# Nanobody design against a YdhG-like domain

A binder at this site has to deal with exposed aromatic rings, a charged lysine and backbone groups that need hydrogen-bond partners, all close together. The chemical problem is to cover the nonpolar surface without leaving polar atoms stranded. The target is a YdhG-like domain-containing protein from Bacillota, possibly a single domain of it, and the binder is a 124-residue nanobody. All structures and binding effects here come from computation, with none measured.

Target sequence: MVKTTYRTIQDYVQGCDEEYRGRIQDILSICRELVPDAEEKISWGLPTFLYHGYLVQVGQCKGYIGFYPGDDAIREFQEELASYKCTKTAIHLPLHEKLPLALIRRILIFCKEYNETHD

Starting nanobody: QVQLQESGGGLVQAGGSLRLSCATSTHTSRLFDMAWFRQAPGKEREFVAVLNSFRGLTDYANSVKNRFTISRDNAKNTVYLQMNSLKPEDTAVYYCAASTSPDTSTSPSEYDNWGQGTQVTVSS

Backbone model:
Amino acid sequence: MVKTTYRTIQDYVQGCDEEYRGRIQDILSICRELVPDAEEKISWGLPTFLYHGYLVQVGQCKGYIGFYPGDDAIREFQEELASYKCTKTAIHLPLHEKLPLALIRRILIFCKEYNETHD
Amino acid sequence: QVQLQESGGGLVQAGGSLRLSCATSTHTSRLFDMAWFRQAPGKEREFVAVLNSFRGLTDYANSVKNRFTISRDNAKNTVYLQMNSLKPEDTAVYYCAASTSPDTSTSPSEYDNWGQGTQVTVSS
């Protein structure tokens, strides 16, 4: 089912297809800027940030970057996410479109504050 | 602290089915990984199935793959193990476990919340 072929987030990123690497690094950089105390690990095959619980996962998918901030965040931002494909837990960020970095930042701030007040 | 309570165990003939339930004291979407383990007499506790709460991904021990299914009902705060095509070697005490970390470990030592167990006995 899920397999982990990488031990670190750095190794995961180096194993990504070239066209994904910069985009994933941009998202990782925002996570590290906003939540410098977060624990980083690979969980269920993906880069994972933990901060007072689950914060976010991110990874390469076929044709898009999967951004997984959790269902509370997706519900909170549903109007701003209307132009993206979403599942209950995933936001699909198309590979050949500009990343919505300002929106990603706002979502991560929400997740950080949510975890701080619910832990 | 999470409280877990298993139910649904019993005696069943080989080839039969049972469904185990694990009621939790907290909303299942707030737990990281939920798992089933089992322990036969004289053996160590072994991994059966795991479900990741945040993405809904599942994994199974090879010995039960395609016969057992782990699932959840968030409205009822309950995780299930549907056991089909049961064999005498499935006889064991089955335990529900929950992790407060998003690890995908199949090791019992990675789980810090456990139920009391429910006996499953499969007669030949």
């Amino acid at each position: 089912m899920v397999k982990t072929t990488y031990r670190t987030i750095q190794d995961y990123v180096q194993g990504c297809d070239e066209e994904y690497r910069g985009r994933i690094q941009d998202i990782l950089s925002i996570c590290r800027e906003l939540v410098p105390d977060a624990e980083e690990k690979i969980s269920w095959g993906l880069p994972t940030f933990l901060y007072h619980g689950y914060l976010v996962q991110v990874g390469q998918c076929k044709g898009y970057i999967g951004f997984y901030p959790g269902d509370d965040a997706i519900r909170e931002f549903q109007e701003e996410l209307a132009s993206y494909k979403c599942t209950k837990t995933a936001i699909h960020l198309p590979l050949h479109e500009k990343l919505p970095l300002a929106l990603i930042r706002r979502i991560l701030i929400f997740c950080k504050e949510y975890n701080e007040t619910h832990d | 602290q999470v409280q877990l309570q298993e139910s649904g165990g019993g005696l069943v003939q080989a080839g039969g089915s049972l469904r185990l339930s694990c009621a939790t004291s907290t909303h299942t979407s707030r737990l990281f990984d939920m798992a089933w383990f089992r322990q036969a007499p004289g053996k160590e506790r072994e991994f059966v199935a795991v479900l990741n709460s945040f993405r809904g991904l599942t994994d199974y021990a090879n010995s039960v793959k395609n016969r057992f299914t782990i699932s959840r009902d968030n409205a009822k705060n309950t995780v299930y193990l549907q056991m089909n095509s049961l064999k005498p070697e499935d006889t064991a005490v089955y335990y529900c476990a929950a992790s407060t970390s998003p690890d995908t470990s199949t090791s019992p030592s990675e789980y810090d919340n456990w139920g009391q167990g429910t006996q499953v006995t499969v007669s030949s």

Residues are numbered sequentially along each chain, without an antibody numbering scheme. Each mutant is built on and compared with the reference, meaning the best design up to that point, which is initially the starting nanobody.

## CDR1 and CDR2 at the target's aromatic residues

With F54L, computed binding goes down. In the reference, the binder's Phe54 in CDR2 rests against the target's Tyr54. Leucine stays hydrophobic but gives up the flat ring, which may matter in this setting. The mutant has no reliable pose in which to check that idea, and it is dropped.

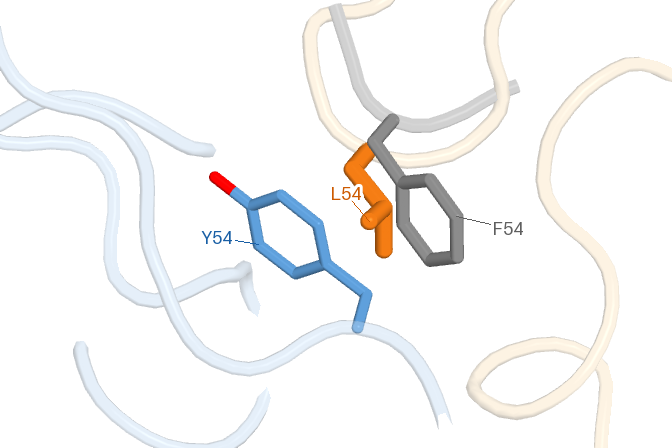
F54L beside the target's Tyr54, with the old side chain in gray, the new one in orange and target residues in blue. Here and below, any dashes link polar atoms that lie close in one sampled model; the discussion ignores those that don't recur across predictions.

T58V leaves the modelled interface about as good as before. The binder's Thr58, also in CDR2, only grazes the target's Met1 and Trp44, and valine, similar in shape but lacking the hydroxyl, makes no consistent contact. Elsewhere, the binder's Arg30 loses its hydrogen bond to the backbone of the target's His118. The hydroxyl seems to contribute little, and the reference stays.

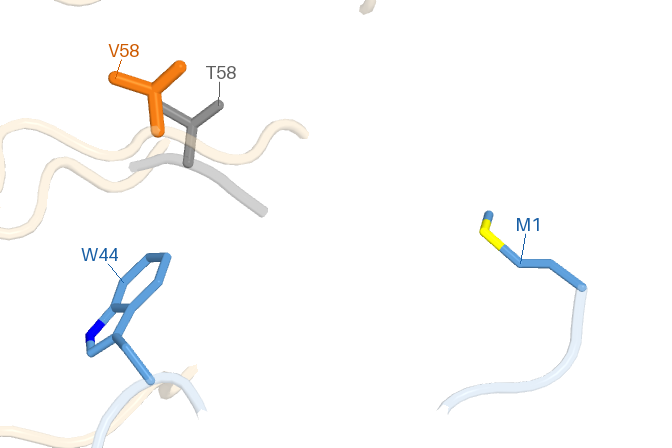
T58V with the target's Met1 and Trp44.

R30N is expected to hurt. Arg30 in CDR1 supplies that bond to the target's His118 backbone, and the asparagine mutant cannot be placed with confidence. Asparagine can donate hydrogen bonds too, but it is shorter and uncharged, so lost reach or charge is a plausible cause. Arginine is kept.

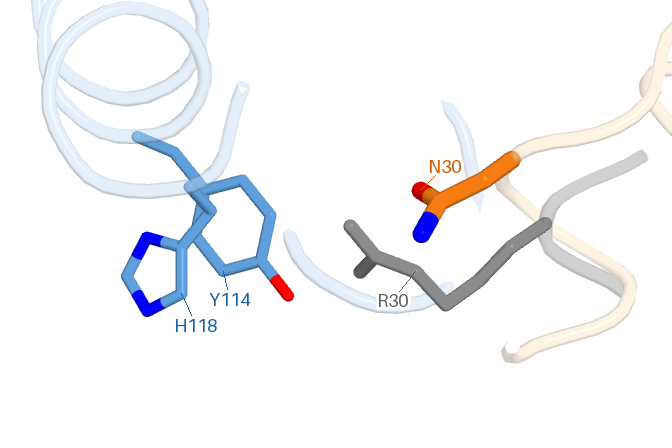
R30N with the target's Tyr114 and His118.

For N52D+T58R, computed binding goes down sharply. The binder's Asn52 in CDR2 lies against the target's Trp44, while Thr58 is peripheral. The pair puts a negative charge beside the indole ring and a long cation at the rim, and no dependable pose results. Covering a carboxylate could be costly, but neither mutation is tested alone. Both are discarded.

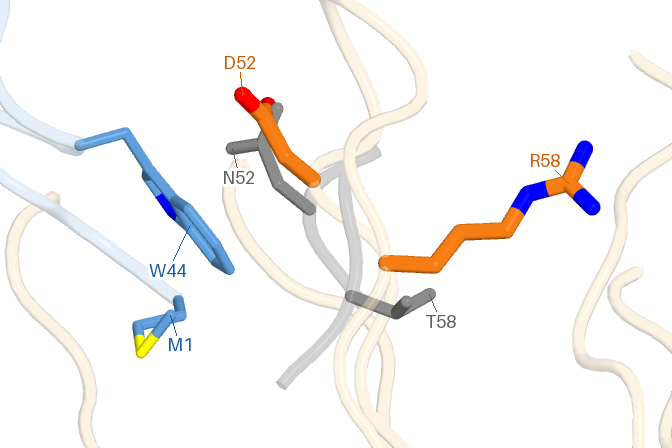
N52D+T58R with the target's Met1 and Trp44.

L57W makes the modelled interface deteriorate severely. The binder's Leu57 is another CDR2 side chain in contact with the target's Trp44. Tryptophan offers more nonpolar surface, but its large, rigid rings may not fit the space that leucine fills. The mutant's placement is uncertain, and leucine remains.

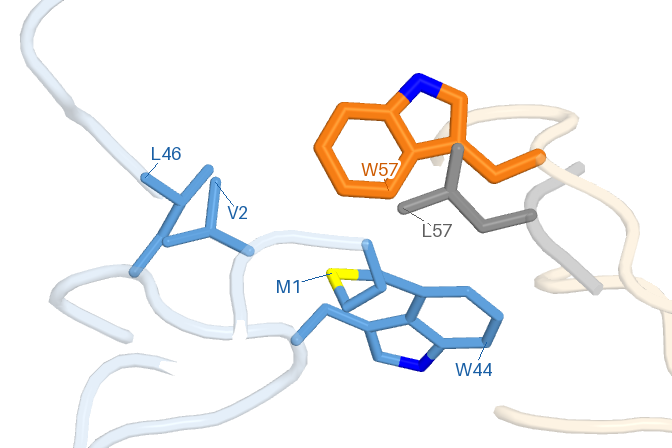
L57W with the target's Met1, Val2, Trp44 and Leu46.

D33T is expected to hurt a great deal. The binder's Asp33 in CDR1 both touches and hydrogen-bonds to the target's Trp44, and a carboxylate is a good acceptor for an indole NH. Neutral, branched threonine probably cannot reproduce that geometry, though there is no trustworthy pose to show it. The reference is unchanged.

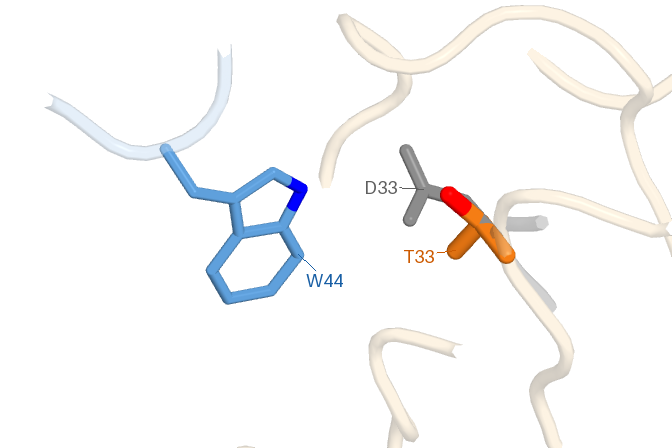
D33T next to the target's Trp44.

Computed binding also goes far down with F54V+T58W. Valine shortens the binder side chain that meets the target's Tyr54, while tryptophan adds bulk at position 58, where threonine scarcely reaches the target. Lost packing or crowding could be responsible, but the mutant has no settled pose and the two cannot be separated. Neither is retained.

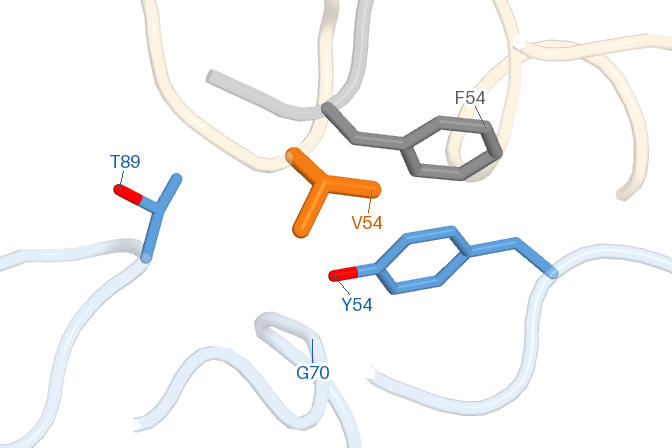
F54V with the target's Tyr54, Gly70 and Thr89.

## CDR3 along the target strand, and the CDR2 rim

With T58N+D103V, the modelled interface improves. Asn58 brushes the target's Met1 and Trp44 just as threonine does. In CDR3, the binder's Asp103 forms a salt bridge with the target's Lys41; Val103 gives this up and hydrogen-bonds through its backbone to the target's Ser43.

Nearby, the binder's Pro102 trades its own backbone bond to Ser43 for packing against that residue. The binder's Asp59 gains a hydrogen bond to the target's Val2 backbone and a contact with Trp44, while the bond from the binder's Arg30 to His118 disappears. An exposed salt bridge competes with water and may be worth less than this new fit, although the comparison does not isolate either mutation. Both enter the reference.

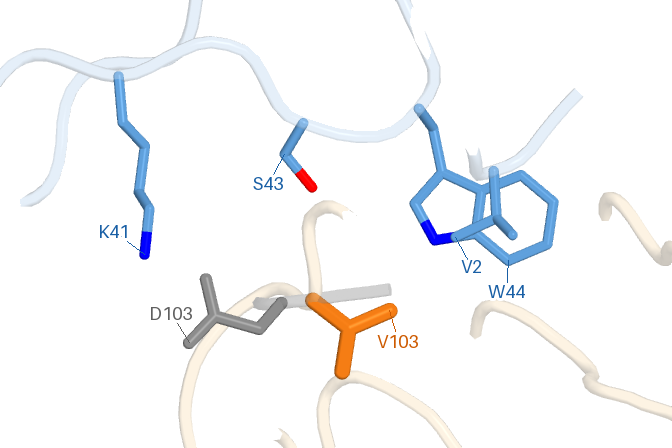
D103V with the target's Val2, Lys41, Ser43 and Trp44.

T104S sends computed binding steeply down. The binder's Thr104 in CDR3 makes only glancing contact with the target's Val2, Lys3, Lys41 and Ile42, yet removing one methyl group leaves no convincing pose. The contacts do not explain so large an effect. Threonine may help hold the loop's shape, and it stays.

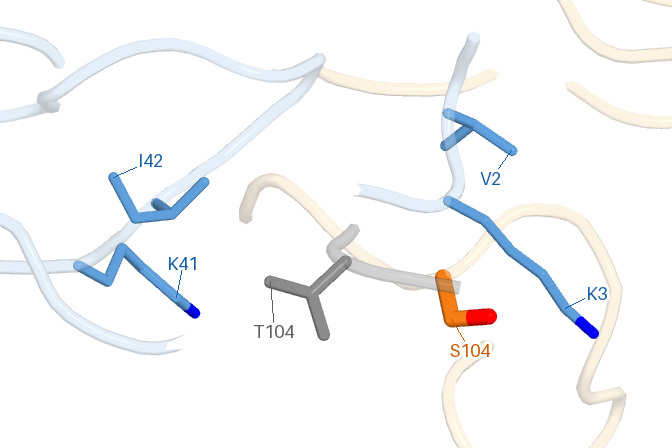
T104S, with the mutant laid onto the reference pose, beside the target's Val2, Lys3, Lys41 and Ile42.

F54L+N58I is expected to help. Where the binder's Phe54 meets the target's Tyr54, Leu54 also reaches Gln57, Tyr68 and Thr89, and its backbone hydrogen-bonds to Thr89. Ile58 stays at the margin, just brushing the target's Trp44. The binder's Thr104 now packs against the target's Lys41, while its Phe32 loses contact with Leu50 and Gly53.

F54L alone lowers computed binding in the starting nanobody, so leucine's value appears to depend on its surroundings, which now include Ile58 and Val103. The gain cannot be assigned to either new mutation, and the pair becomes part of the reference.

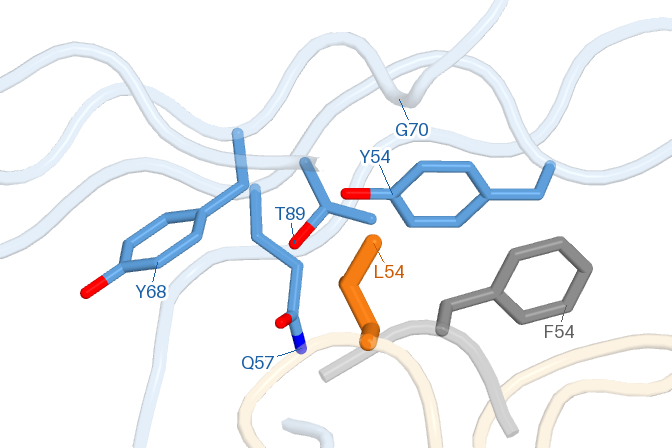
F54L with the target's Tyr54, Gln57, Tyr68, Gly70 and Thr89.

D33E+T104V makes the modelled interface deteriorate badly. Glutamate lengthens the binder's link to the target's Trp44 by one methylene. Valine removes the hydroxyl from the binder's Thr104, which in this reference lies against the target's Lys41 and Ser43. Both positions may need an exact fit, as the earlier mutations there suggest, but without a credible pose the blame cannot be divided. The mutant is set aside.

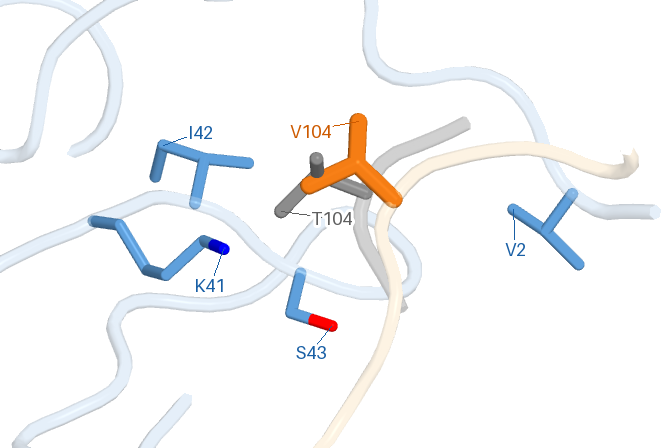
T104V with the target's Val2, Lys41, Ile42 and Ser43.

With P102G, computed binding goes up. In the current reference, the binder's Pro102 touches the target's Tyr54 and has a backbone bond to Ser43. Gly102 makes its backbone bond to the target's Lys41 instead. Removing the proline ring frees the backbone and supplies an NH group, which probably lets CDR3 lie differently along the strand.

The effects reach CDR1. The binder's Leu31 gains a backbone-to-backbone hydrogen bond with the target's Tyr54, and both it and Arg30 now rest on the target's Tyr114. In exchange, the binder loses the packing of Phe32 on Tyr54 and of Asp33 on Trp44, along with the Leu54 backbone bond to Thr89. This mutant is the new reference.

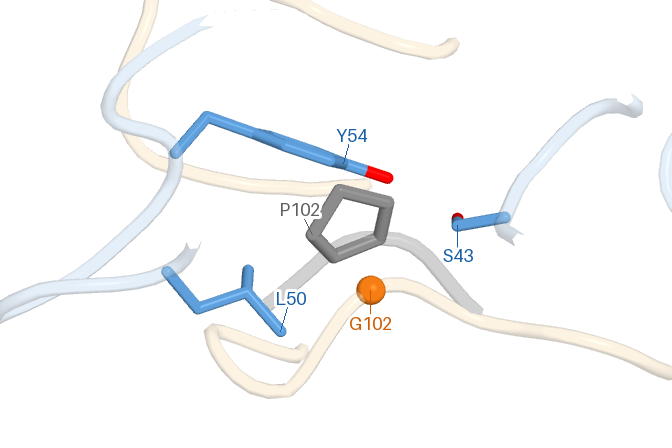
P102G, with the old binder laid onto the new pose, beside the target's Ser43, Leu50 and Tyr54.

## The helix face and the strand

T26L+T104D is expected to hurt substantially. The binder's Thr26 in CDR1 skims the target's His118, and Leu26 has no lasting contact. Asp104 presses against the target's Ser43 and Trp44, whereas threonine here lightly touches Val2, Lys3, Thr4, Lys41 and Ile42.

The whole pose shifts. The binder's Asp33 regains packing on Trp44, Leu54 meets Thr89 and Gly102 bonds to Ser43, but Leu31 loses its backbone bond to the target's Tyr54 and its contacts with the helix residues Tyr114 and Asn115. That loosening of CDR1 may outweigh the gains, whichever mutation causes it. Neither is carried forward.

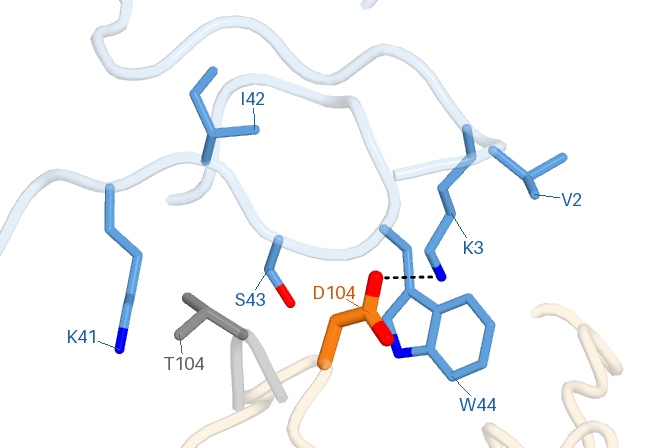
T104D with the target's Val2, Lys3, Lys41, Ile42, Ser43 and Trp44.

Under R30W+R55D, computed binding goes down drastically. The binder's Arg30 by now hydrogen-bonds to the target's Asn115 and to the backbone of Tyr54, Leu55 and Pro69, while lying against Cys111 and Tyr114. Its Arg55 in CDR2 bonds to the target's Trp44 backbone and packs against Leu46, Gln57 and Tyr68.

Arginine combines a long stem for packing with a tip rich in hydrogen-bond donors. Tryptophan has a single side-chain donor and aspartate none, so either mutation could account for the lack of a well-defined pose. Both arginines stay.

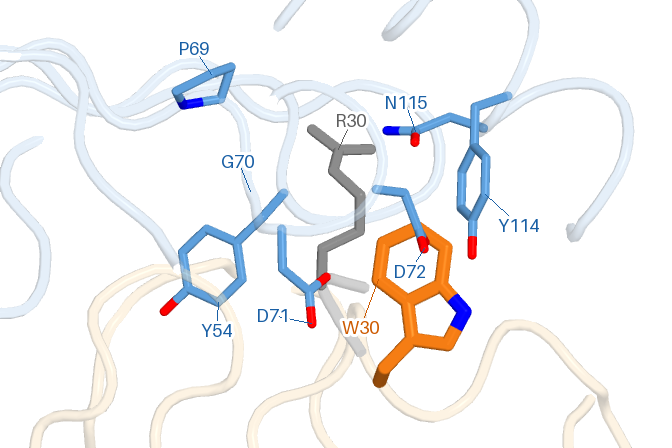
R30W, with the mutant laid onto the reference pose, beside the target's Tyr54, Pro69, Gly70, Asp71, Asp72, Tyr114 and Asn115.

With V103D, the modelled interface deteriorates. The binder's Val103 nestles against the target's Val2 and Trp44 and keeps its backbone bond to Ser43. Aspartate replaces these with the original salt bridge to Lys41, and the backbone bond of the binder's Gly102 moves from Lys41 to Ser43. New contacts, from the binder's Asp59 to the target's Met1 and from its Asn74 to Asp71, do not compensate. This single reversal suggests that, in this background, nonpolar packing serves position 103 better than a charge pair. Valine is retained.

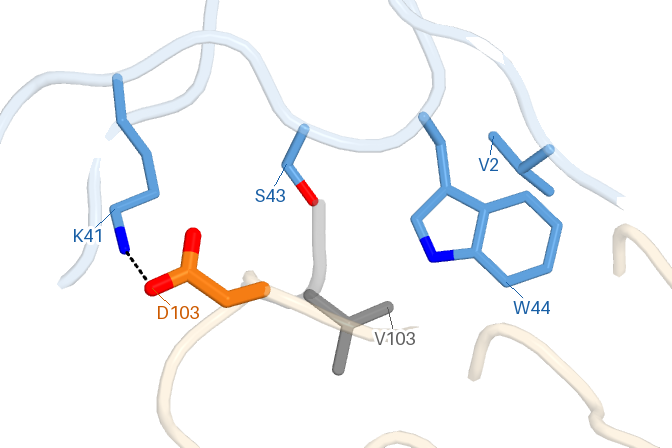
V103D with the target's Val2, Lys41, Ser43 and Trp44.

## What the target asks of a binder

The best design overall is the P102G mutant, which differs from the start by F54L+T58I+P102G+D103V. Its computed binding is far better than that of the starting nanobody, and its interface is predicted with confidence.

Final nanobody: QVQLQESGGGLVQAGGSLRLSCATSTHTSRLFDMAWFRQAPGKEREFVAVLNSLRGLIDYANSVKNRFTISRDNAKNTVYLQMNSLKPEDTAVYYCAASTSGVTSTSPSEYDNWGQGTQVTVSS

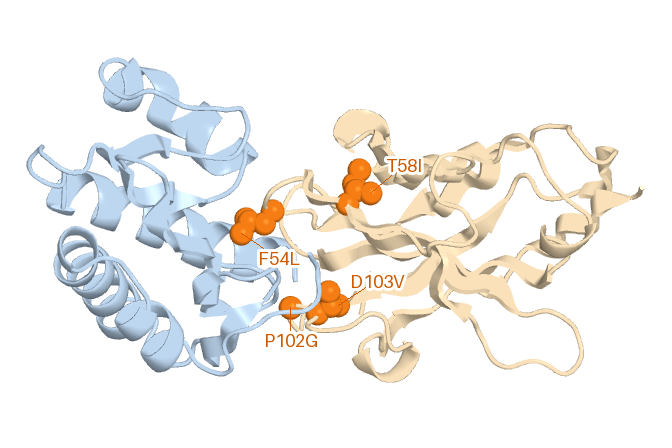
The final complex, with the target in pale blue, the binder in pale orange and the side chains that differ from the start as orange spheres.

The predictions favor enclosing the target's Trp44 with modestly sized side chains: the binder's Val50, Asn52, Leu57, Asp59 and Val103. Aspartate at binder position 33 hydrogen-bonds to both Trp44 and the target's Tyr54. Leucine at binder position 54 covers the target's Tyr54, Val56 and Gln57, though it is favored only alongside other mutations. Position 58 is peripheral and shows no clear preference.

The models also favor long hydrogen-bond donors at binder positions 30 and 55, where arginines reach the target's backbone. The binder's Leu31 lies on the helix at Tyr114, Asn115 and His118, and its Ser29 bonds to the target's Asp72. In CDR3, the preference is for flexible glycine at 102, nonpolar valine at 103 and threonine at 104, with the backbone of residues 101 to 103 bonding to the target's Lys41 and Ser43.

The predictions argue against tryptophan at binder position 57, against replacing Arg30, Asp33 or Thr104, and against giving up the Val103 packing for a salt bridge to the target's Lys41.